User: The target is an HTH marR-type domain-containing protein from Bacillales.

Target sequence: MKAEERLGVLLWFRLSRFYNRSIRETNQHLKKWNVSAAQFDVLVQIGGNDHLTQQELGNKLFVTKGNVTQLLNKMEQLDWIQREQEGTTKYISLTEKGKVLSEEIVPPQETFQAEQFDKLNRKEQKQLLELLKKLQ

Starting nanobody, numbered sequentially along its chain: QLQLVESGGGLVQPGGSLRLSCAASGFSISWFVLAWVRQPHGKGLEYIATIYYIIGKTYYSDSVKGRFTISRDNAKNTLYLQMNSLKPEDTAMYYCARLQYGTEIEDLYKGQGTQVTVSS

Computed backbone of the complex, before any changes:
Amino acid sequence: MKAEERLGVLLWFRLSRFYNRSIRETNQHLKKWNVSAAQFDVLVQIGGNDHLTQQELGNKLFVTKGNVTQLLNKMEQLDWIQREQEGTTKYISLTEKGKVLSEEIVPPQETFQAEQFDKLNRKEQKQLLELLKKLQ
Amino acid sequence: QLQLVESGGGLVQPGGSLRLSCAASGFSISWFVLAWVRQPHGKGLEYIATIYYIIGKTYYSDSVKGRFTISRDNAKNTLYLQMNSLKPEDTAMYYCARLQYGTEIEDLYKGQGTQVTVSS
């Protein structure tokens, strides 16, 4: 294996371990509100968008399309989201309860997510962001 | 269809006050987390104030905390920024924006801006 390939493998491994640890810690942090990382993802994607179809929402989430219907059914049962049928198209929005919940969990979750990068100074964080954008 | 229009900027002396308005049309501001962001000349955009949905929790950058107040009037579909104790470093173009989780500040939906200039 070439020396340059060793660096790429190491980078891949380091990114994977950072991400996996961050996700585990995120799920633990969200337990305070009995919210999963997938449910949090739905709340923030709906809350930042105007009048989403179920398909558009599914494309924005990390979960597979096979699980999106079950995820949304549960959240509708909890009265966090609501669905409206217009012809053949379903639209998804937050309920009042969902908006209140989002308002309670999003700010502390944002703080928690930002803290995952505290070992890097601001210049290093900006550099990391630019490097990650190149990989997209 | 969608529109945000900022107004209320102008020239003001240090220590003065201004009130910015952001009129929204084509959507309800009650559905979004809203923010004021600013861009000093030749510099990047920065967040200065954020207001949430129903309870209306507010968050401020350290540079404006205690001096600026964000508020909204859902019935008028309008966002406000009350700016007190203005300093020369507050000179910037001010935009209202809809926050979207995980979206870079440059890519947020914003109006065209209103200029605030603080000079003696």

Reply: All the structures and binding effects discussed here are predicted by computation rather than measured in a laboratory.

User: What happens with Y to M at position 52 of the binder, together with K to R at position 57?

Reply: Predicted affinity falls sharply. In the starting design, binder Y52 rests against target E103, V106 and P107 and hydrogen-bonds to E110, while the backbone of binder K57 bonds to target E103. The candidate cannot be placed reliably on the target, and the two mutations' effects cannot be separated. The start remains the running best.

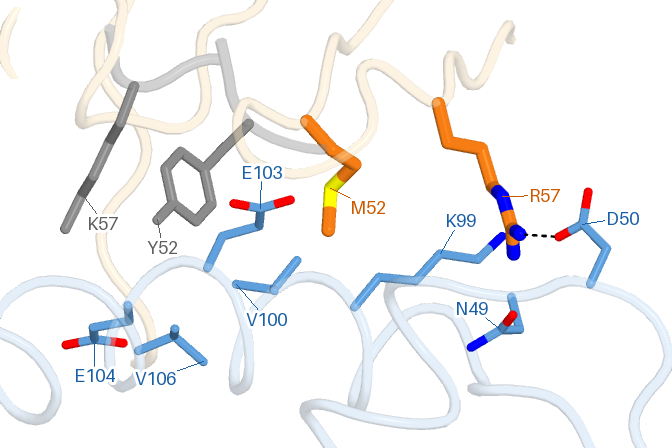
Y to M at position 52 and K to R at position 57 near target E103 and V106, with old side chains gray, new ones orange and target residues blue. In every panel, a dashed line is a polar contact in that particular model; the text counts only contacts that most of the models share.

User: What about Y to W at position 101?

Reply: Predicted affinity is about the same, so Y stays. Binder Y101 lies against target F40, V44 and E110 and hydrogen-bonds to Q113. W loses that bond but touches all four residues and reaches target F62, while binder I54 picks up target V100. This partly hydrophobic patch seems to accept either large aromatic.

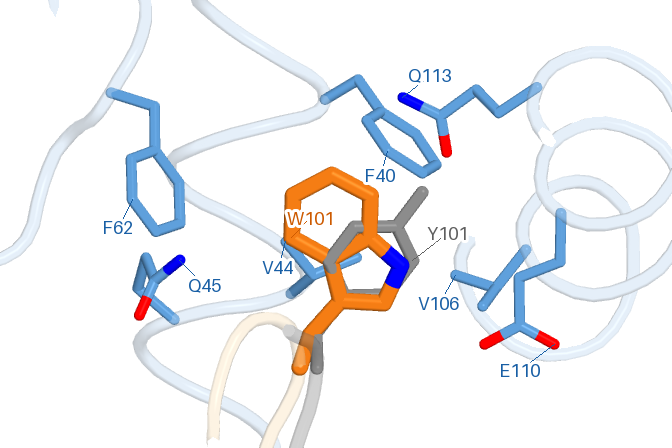
Y to W at position 101, with target F40, V44, F62 and Q113.

User: And Y to F at position 52?

Reply: This candidate is predicted to bind more weakly. F keeps the ring but lacks the hydroxyl that bonds to target E110, suggesting that the hydroxyl helps in this design. Without a dependable bound structure, that remains an inference.

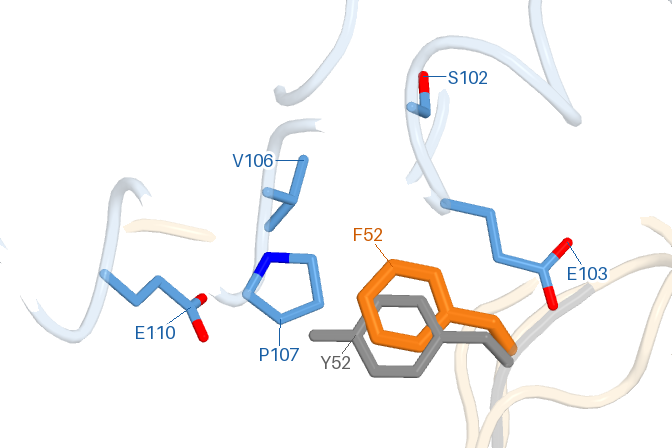
Y to F at position 52, with target V106, P107 and E110.

User: How does F to K at position 32 fare?

Reply: It is expected to leave affinity essentially unchanged and is not kept. Binder F32 covers the target loop of G48, N49 and D50, whereas K forms a salt bridge with D50. The charge pairing may offset the lost packing.

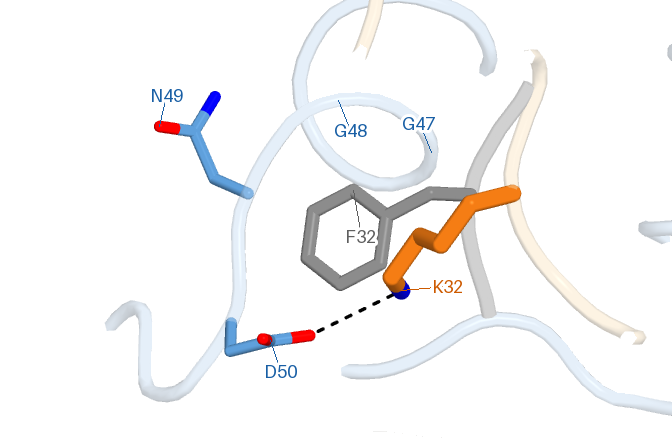
F to K at position 32, beside target G48, N49 and D50.

User: What does I to K at position 55 do?

Reply: Predicted affinity holds steady, and I stays. Both residues touch target E103 and bond to it through the backbone. K adds a salt bridge to target E104, and binder I54 meets target V100. The bridge may bring little because water competes for charged groups.

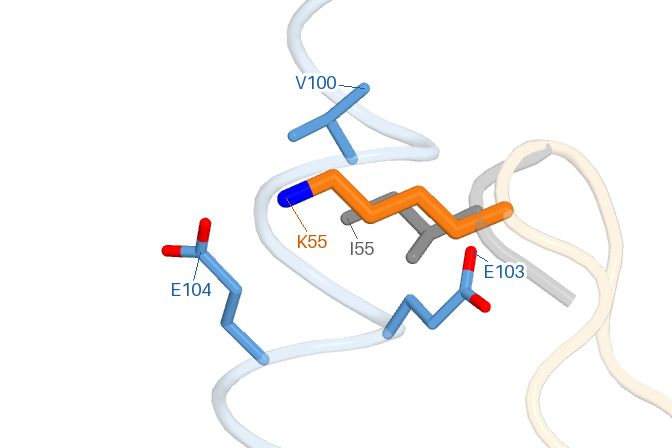
I to K at position 55, with target V100, E103 and E104.

User: Suppose K to S at position 57 comes with Y to L at position 101?

Reply: That makes a far poorer predicted binder. The mutations alter both the binder loop holding target E103 and the ring lying on target F40 and V44. No trustworthy complex emerges, and this pair alone cannot show which mutation is responsible.

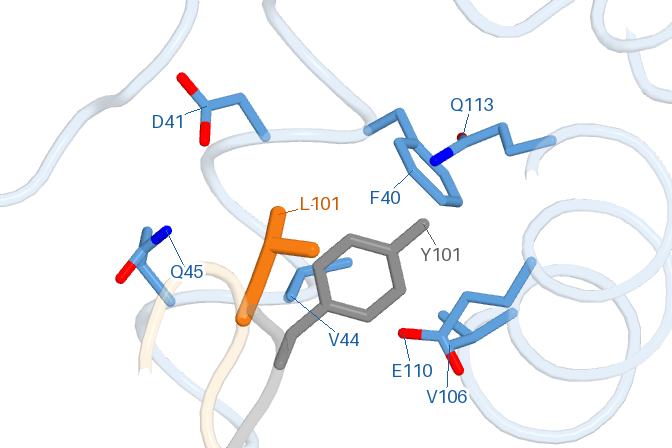
Y to L at position 101, with target F40, V44 and Q113.

User: What about Q to S at position 100?

Reply: The candidate is predicted to bind about as tightly as the running best, which stays. Binder Q100 leans on target G48, while the shorter S only grazes G48 and N49. That packing appears to contribute little here.

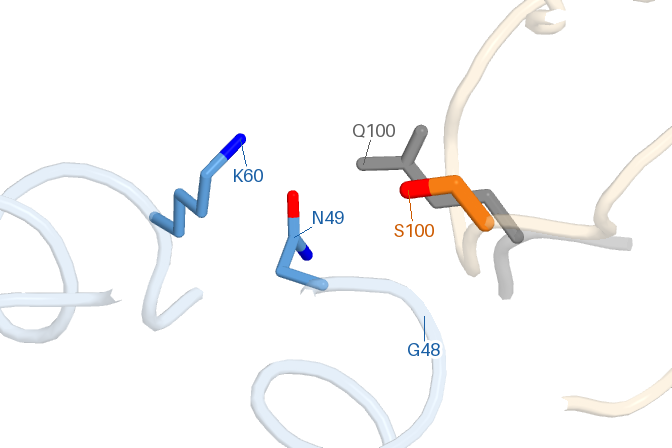
Q to S at position 100, near target G48 and N49.

User: And I to K at position 55 with K to N at position 57?

Reply: Predicted affinity hardly moves, so the pair is set aside. Binder K55 again pairs with target E104, and both positions retain their packing and backbone bonds to target E103. Reliance on the backbone may explain why these side chains can vary.

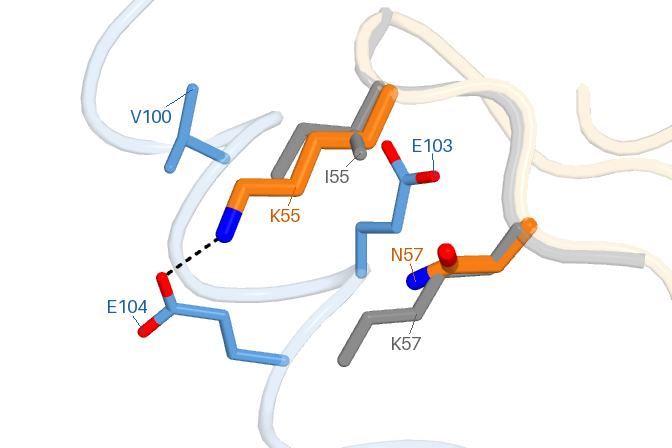
I to K at position 55 and K to N at position 57, with target E103 and E104.

User: What does Y to L at position 101 do alone?

Reply: It is expected to reduce affinity greatly, so this mutation could by itself explain the earlier loss alongside S57. No reliable binding arrangement is found. Since W is tolerated, hydrophobicity alone seems insufficient: a broad ring may be needed to span target F40, V44, E110 and Q113.

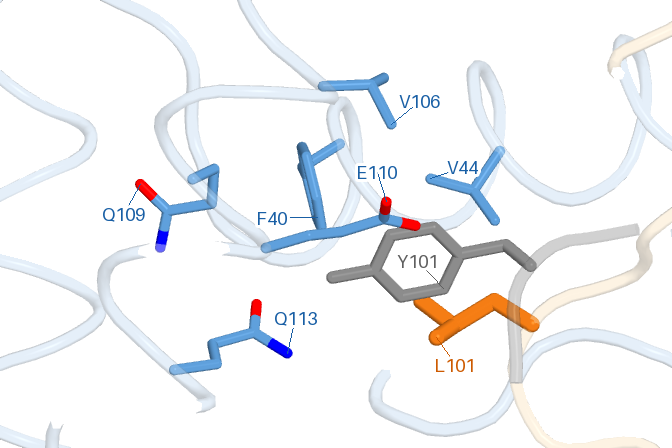
Y to L at position 101, among target F40, V44, E110 and Q113.

User: How about F to H at position 32?

Reply: This is a comparable predicted binder, and F stays. H exchanges packing on the target loop for a hydrogen bond to D50, and binder Q100 loses touch with target G48. As with K, a polar contact may roughly repay what is lost.

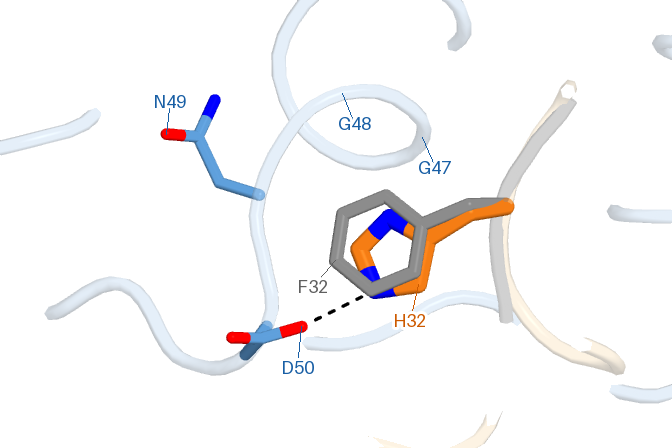
F to H at position 32, with target G48, N49 and D50.

User: What follows from Y to E at position 52 plus Y to L at position 101?

Reply: The candidate is predicted to bind far more weakly. Both aromatic rings are gone, and its placement is uncertain. Binder E52 might be repelled by target E103 and E110, but L101 already causes a large loss alone.

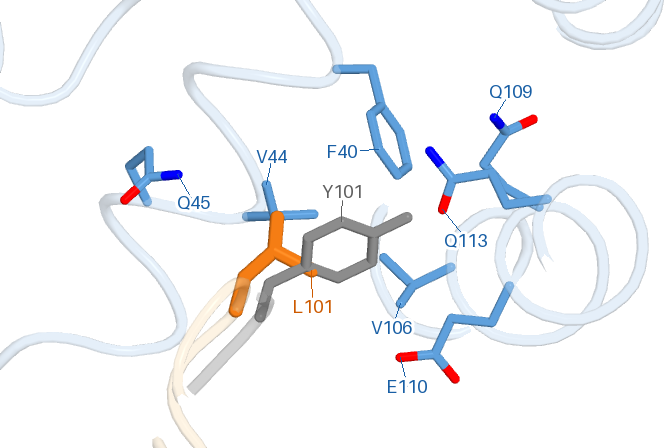
Y to L at position 101, with the candidate laid onto the earlier design's pose near target F40, V44 and Q113.

User: And Q to N at position 100?

Reply: No real change in affinity is expected, so Q remains. The shorter amide still rests on target G48. Together with S, this suggests that side-chain length matters little here.

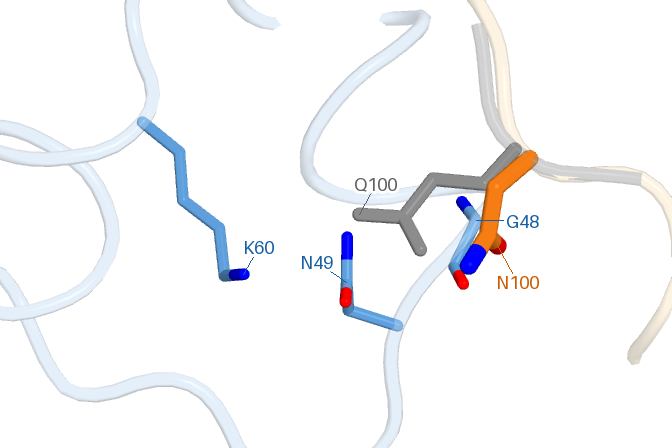
Q to N at position 100, beside target G48 and N49.

User: What happens with I to A at position 54?

Reply: Predicted affinity rises, and this candidate becomes the running best. Binder I54 touches target E96 and K99; A touches K99 and V100 and keeps the backbone bond to E103. Elsewhere, binder Q100 loses its contact with target G48. The smaller side chain may let the binder loop settle more comfortably against the target helix.

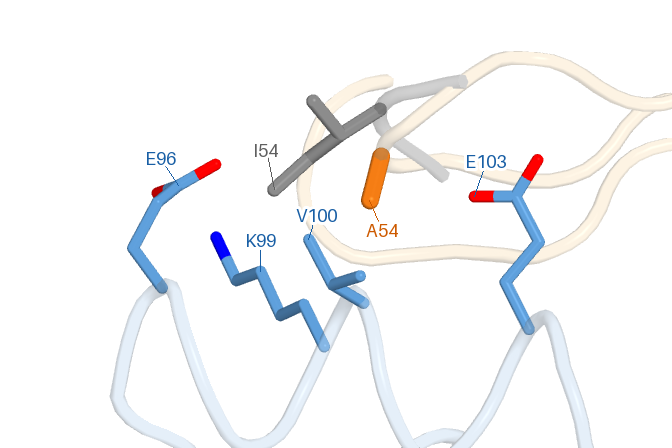
I to A at position 54, with target E96, K99, V100 and E103.

User: With A54 in place, what about Y to M at position 52 and E to A at position 104?

Reply: Predicted affinity falls steeply. The mutations remove the ring against target E103, V106 and P107 and the charge that pairs binder E104 with target K133. No convincing complex is modelled. Both candidates with M52 fare badly, but neither isolates it.

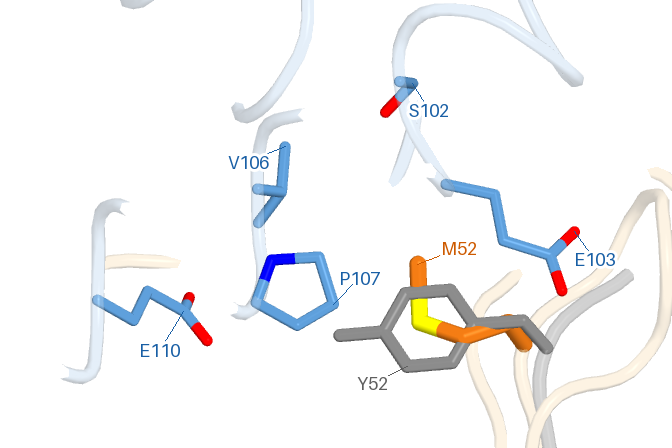
Y to M at position 52, with target E103, V106 and P107.

User: How does F to Q at position 32 fare?

Reply: It is a poorer predicted binder. In the running best, binder F32 lies on target G48. Q instead hydrogen-bonds to target D50, and binder Y101 gains target V106. H makes a similar exchange without penalty in the starting design, so these contacts do not readily explain the loss.

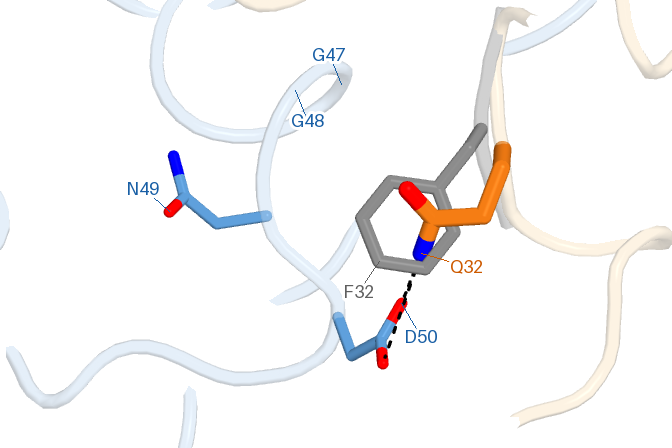
F to Q at position 32, near target G48 and D50.

User: What about K to N at position 57 with L to Y at position 99?

Reply: The pair is expected to enhance affinity, and both join A54 in the running best. Binder N57 keeps the old contacts with target E103 and adds a side-chain hydrogen bond to it. Binder Y99 bonds to target E110, where L has no stable contact, and binder Q100 regains target G48. Either new bond could help, although N57 brings no gain earlier alongside K55.

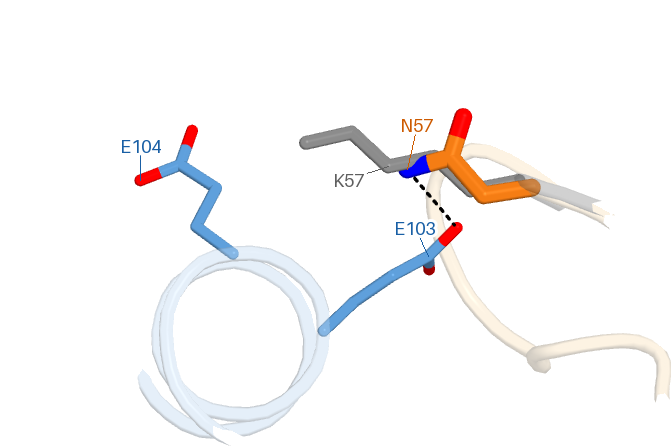
K to N at position 57, with target E103 and E104.

User: And S to G at position 30 with Y to D at position 99?

Reply: This candidate is predicted to bind more weakly, so S30 and Y99 stay. Binder S30 only brushes target K99, whereas binder Y99 bonds to target E110. Neither replacement makes a lasting contact, though binder I55 gains target V100. The short, negative D seems ill suited to E110, but added flexibility from G could also contribute.

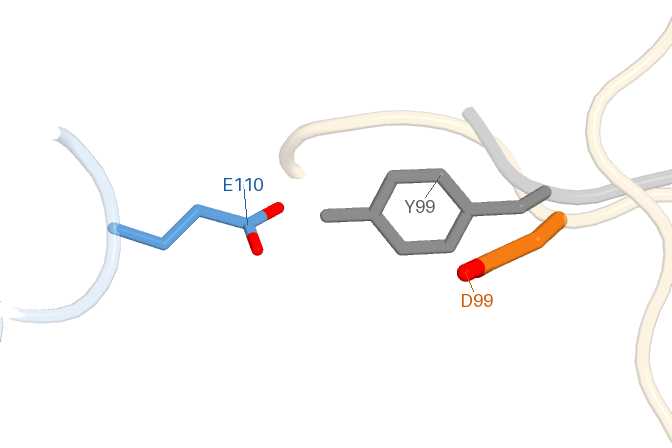
Y to D at position 99, with target E110.

User: What does G to Y at position 102 do?

Reply: The candidate is predicted to bind more tightly and becomes the running best. G makes no persistent contact, while Y nestles against target V44 and F62, probably extending the hydrophobic contact beside binder Y101. Binder Q100 also gains hydrogen bonds to target N49 and the backbone of G48, and binder Y101 gains one to the backbone of target E110.

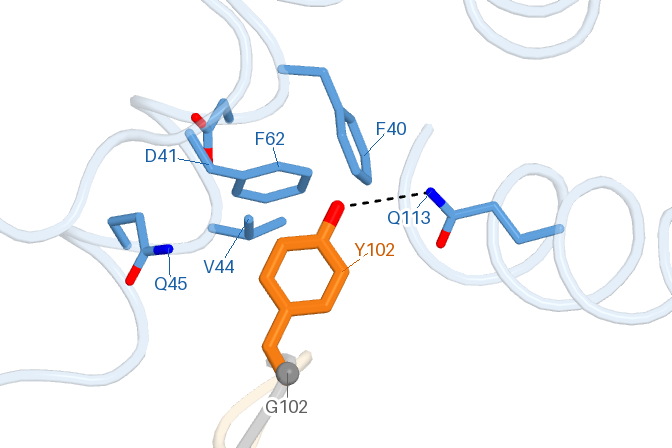
G to Y at position 102, with target V44 and F62.

User: Which design is best overall?

Reply: It carries I to A at position 54, K to N at position 57, L to Y at position 99 and G to Y at position 102. It is a far better predicted binder than the start, with moderate confidence in the modelled interface.

Its sequence: QLQLVESGGGLVQPGGSLRLSCAASGFSISWFVLAWVRQPHGKGLEYIATIYYAIGNTYYSDSVKGRFTISRDNAKNTLYLQMNSLKPEDTAMYYCARYQYYTEIEDLYKGQGTQVTVSS

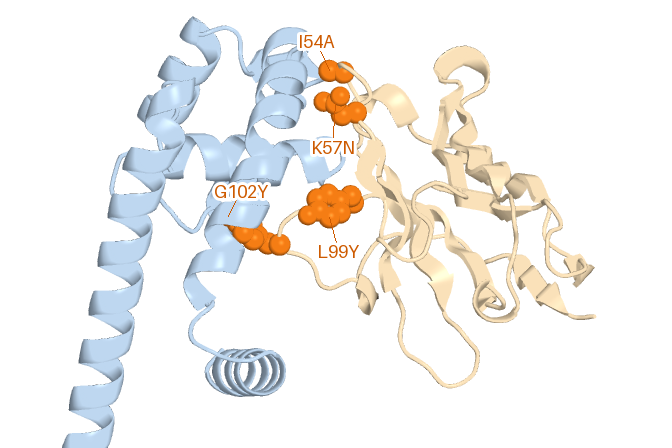
The whole final complex, with the target pale blue, the binder pale orange and side chains that differ from the start as orange spheres.

User: What does this target want from a binder?

Reply: The predictions favor aromatic rings on two target surfaces. The patch around F40, V44 and F62 suits Y or W at binder position 101 and Y at 102. The helical surface at E103, V106 and P107 suits Y at binder position 52, although its hydrogen bond to target E110 is absent from the best design.

They also favor hydrogen-bond donors facing the target's acidic residues. The backbone of binder positions 54 to 57 holds target E103, with small A preferred over I at 54. Binder N57 and Y99, favored as a pair, reach target E103 and E110 respectively. Binder E104 keeps a salt bridge to target K133, though its separate value is untested.

Binder positions 55 and 100 appear tolerant, and new salt bridges from 32 or 55 bring no predicted gain. The predictions argue against L at 101, F at 52 and Q at 32 and, less directly because they come in pairs, against M or E at 52 and D at 99.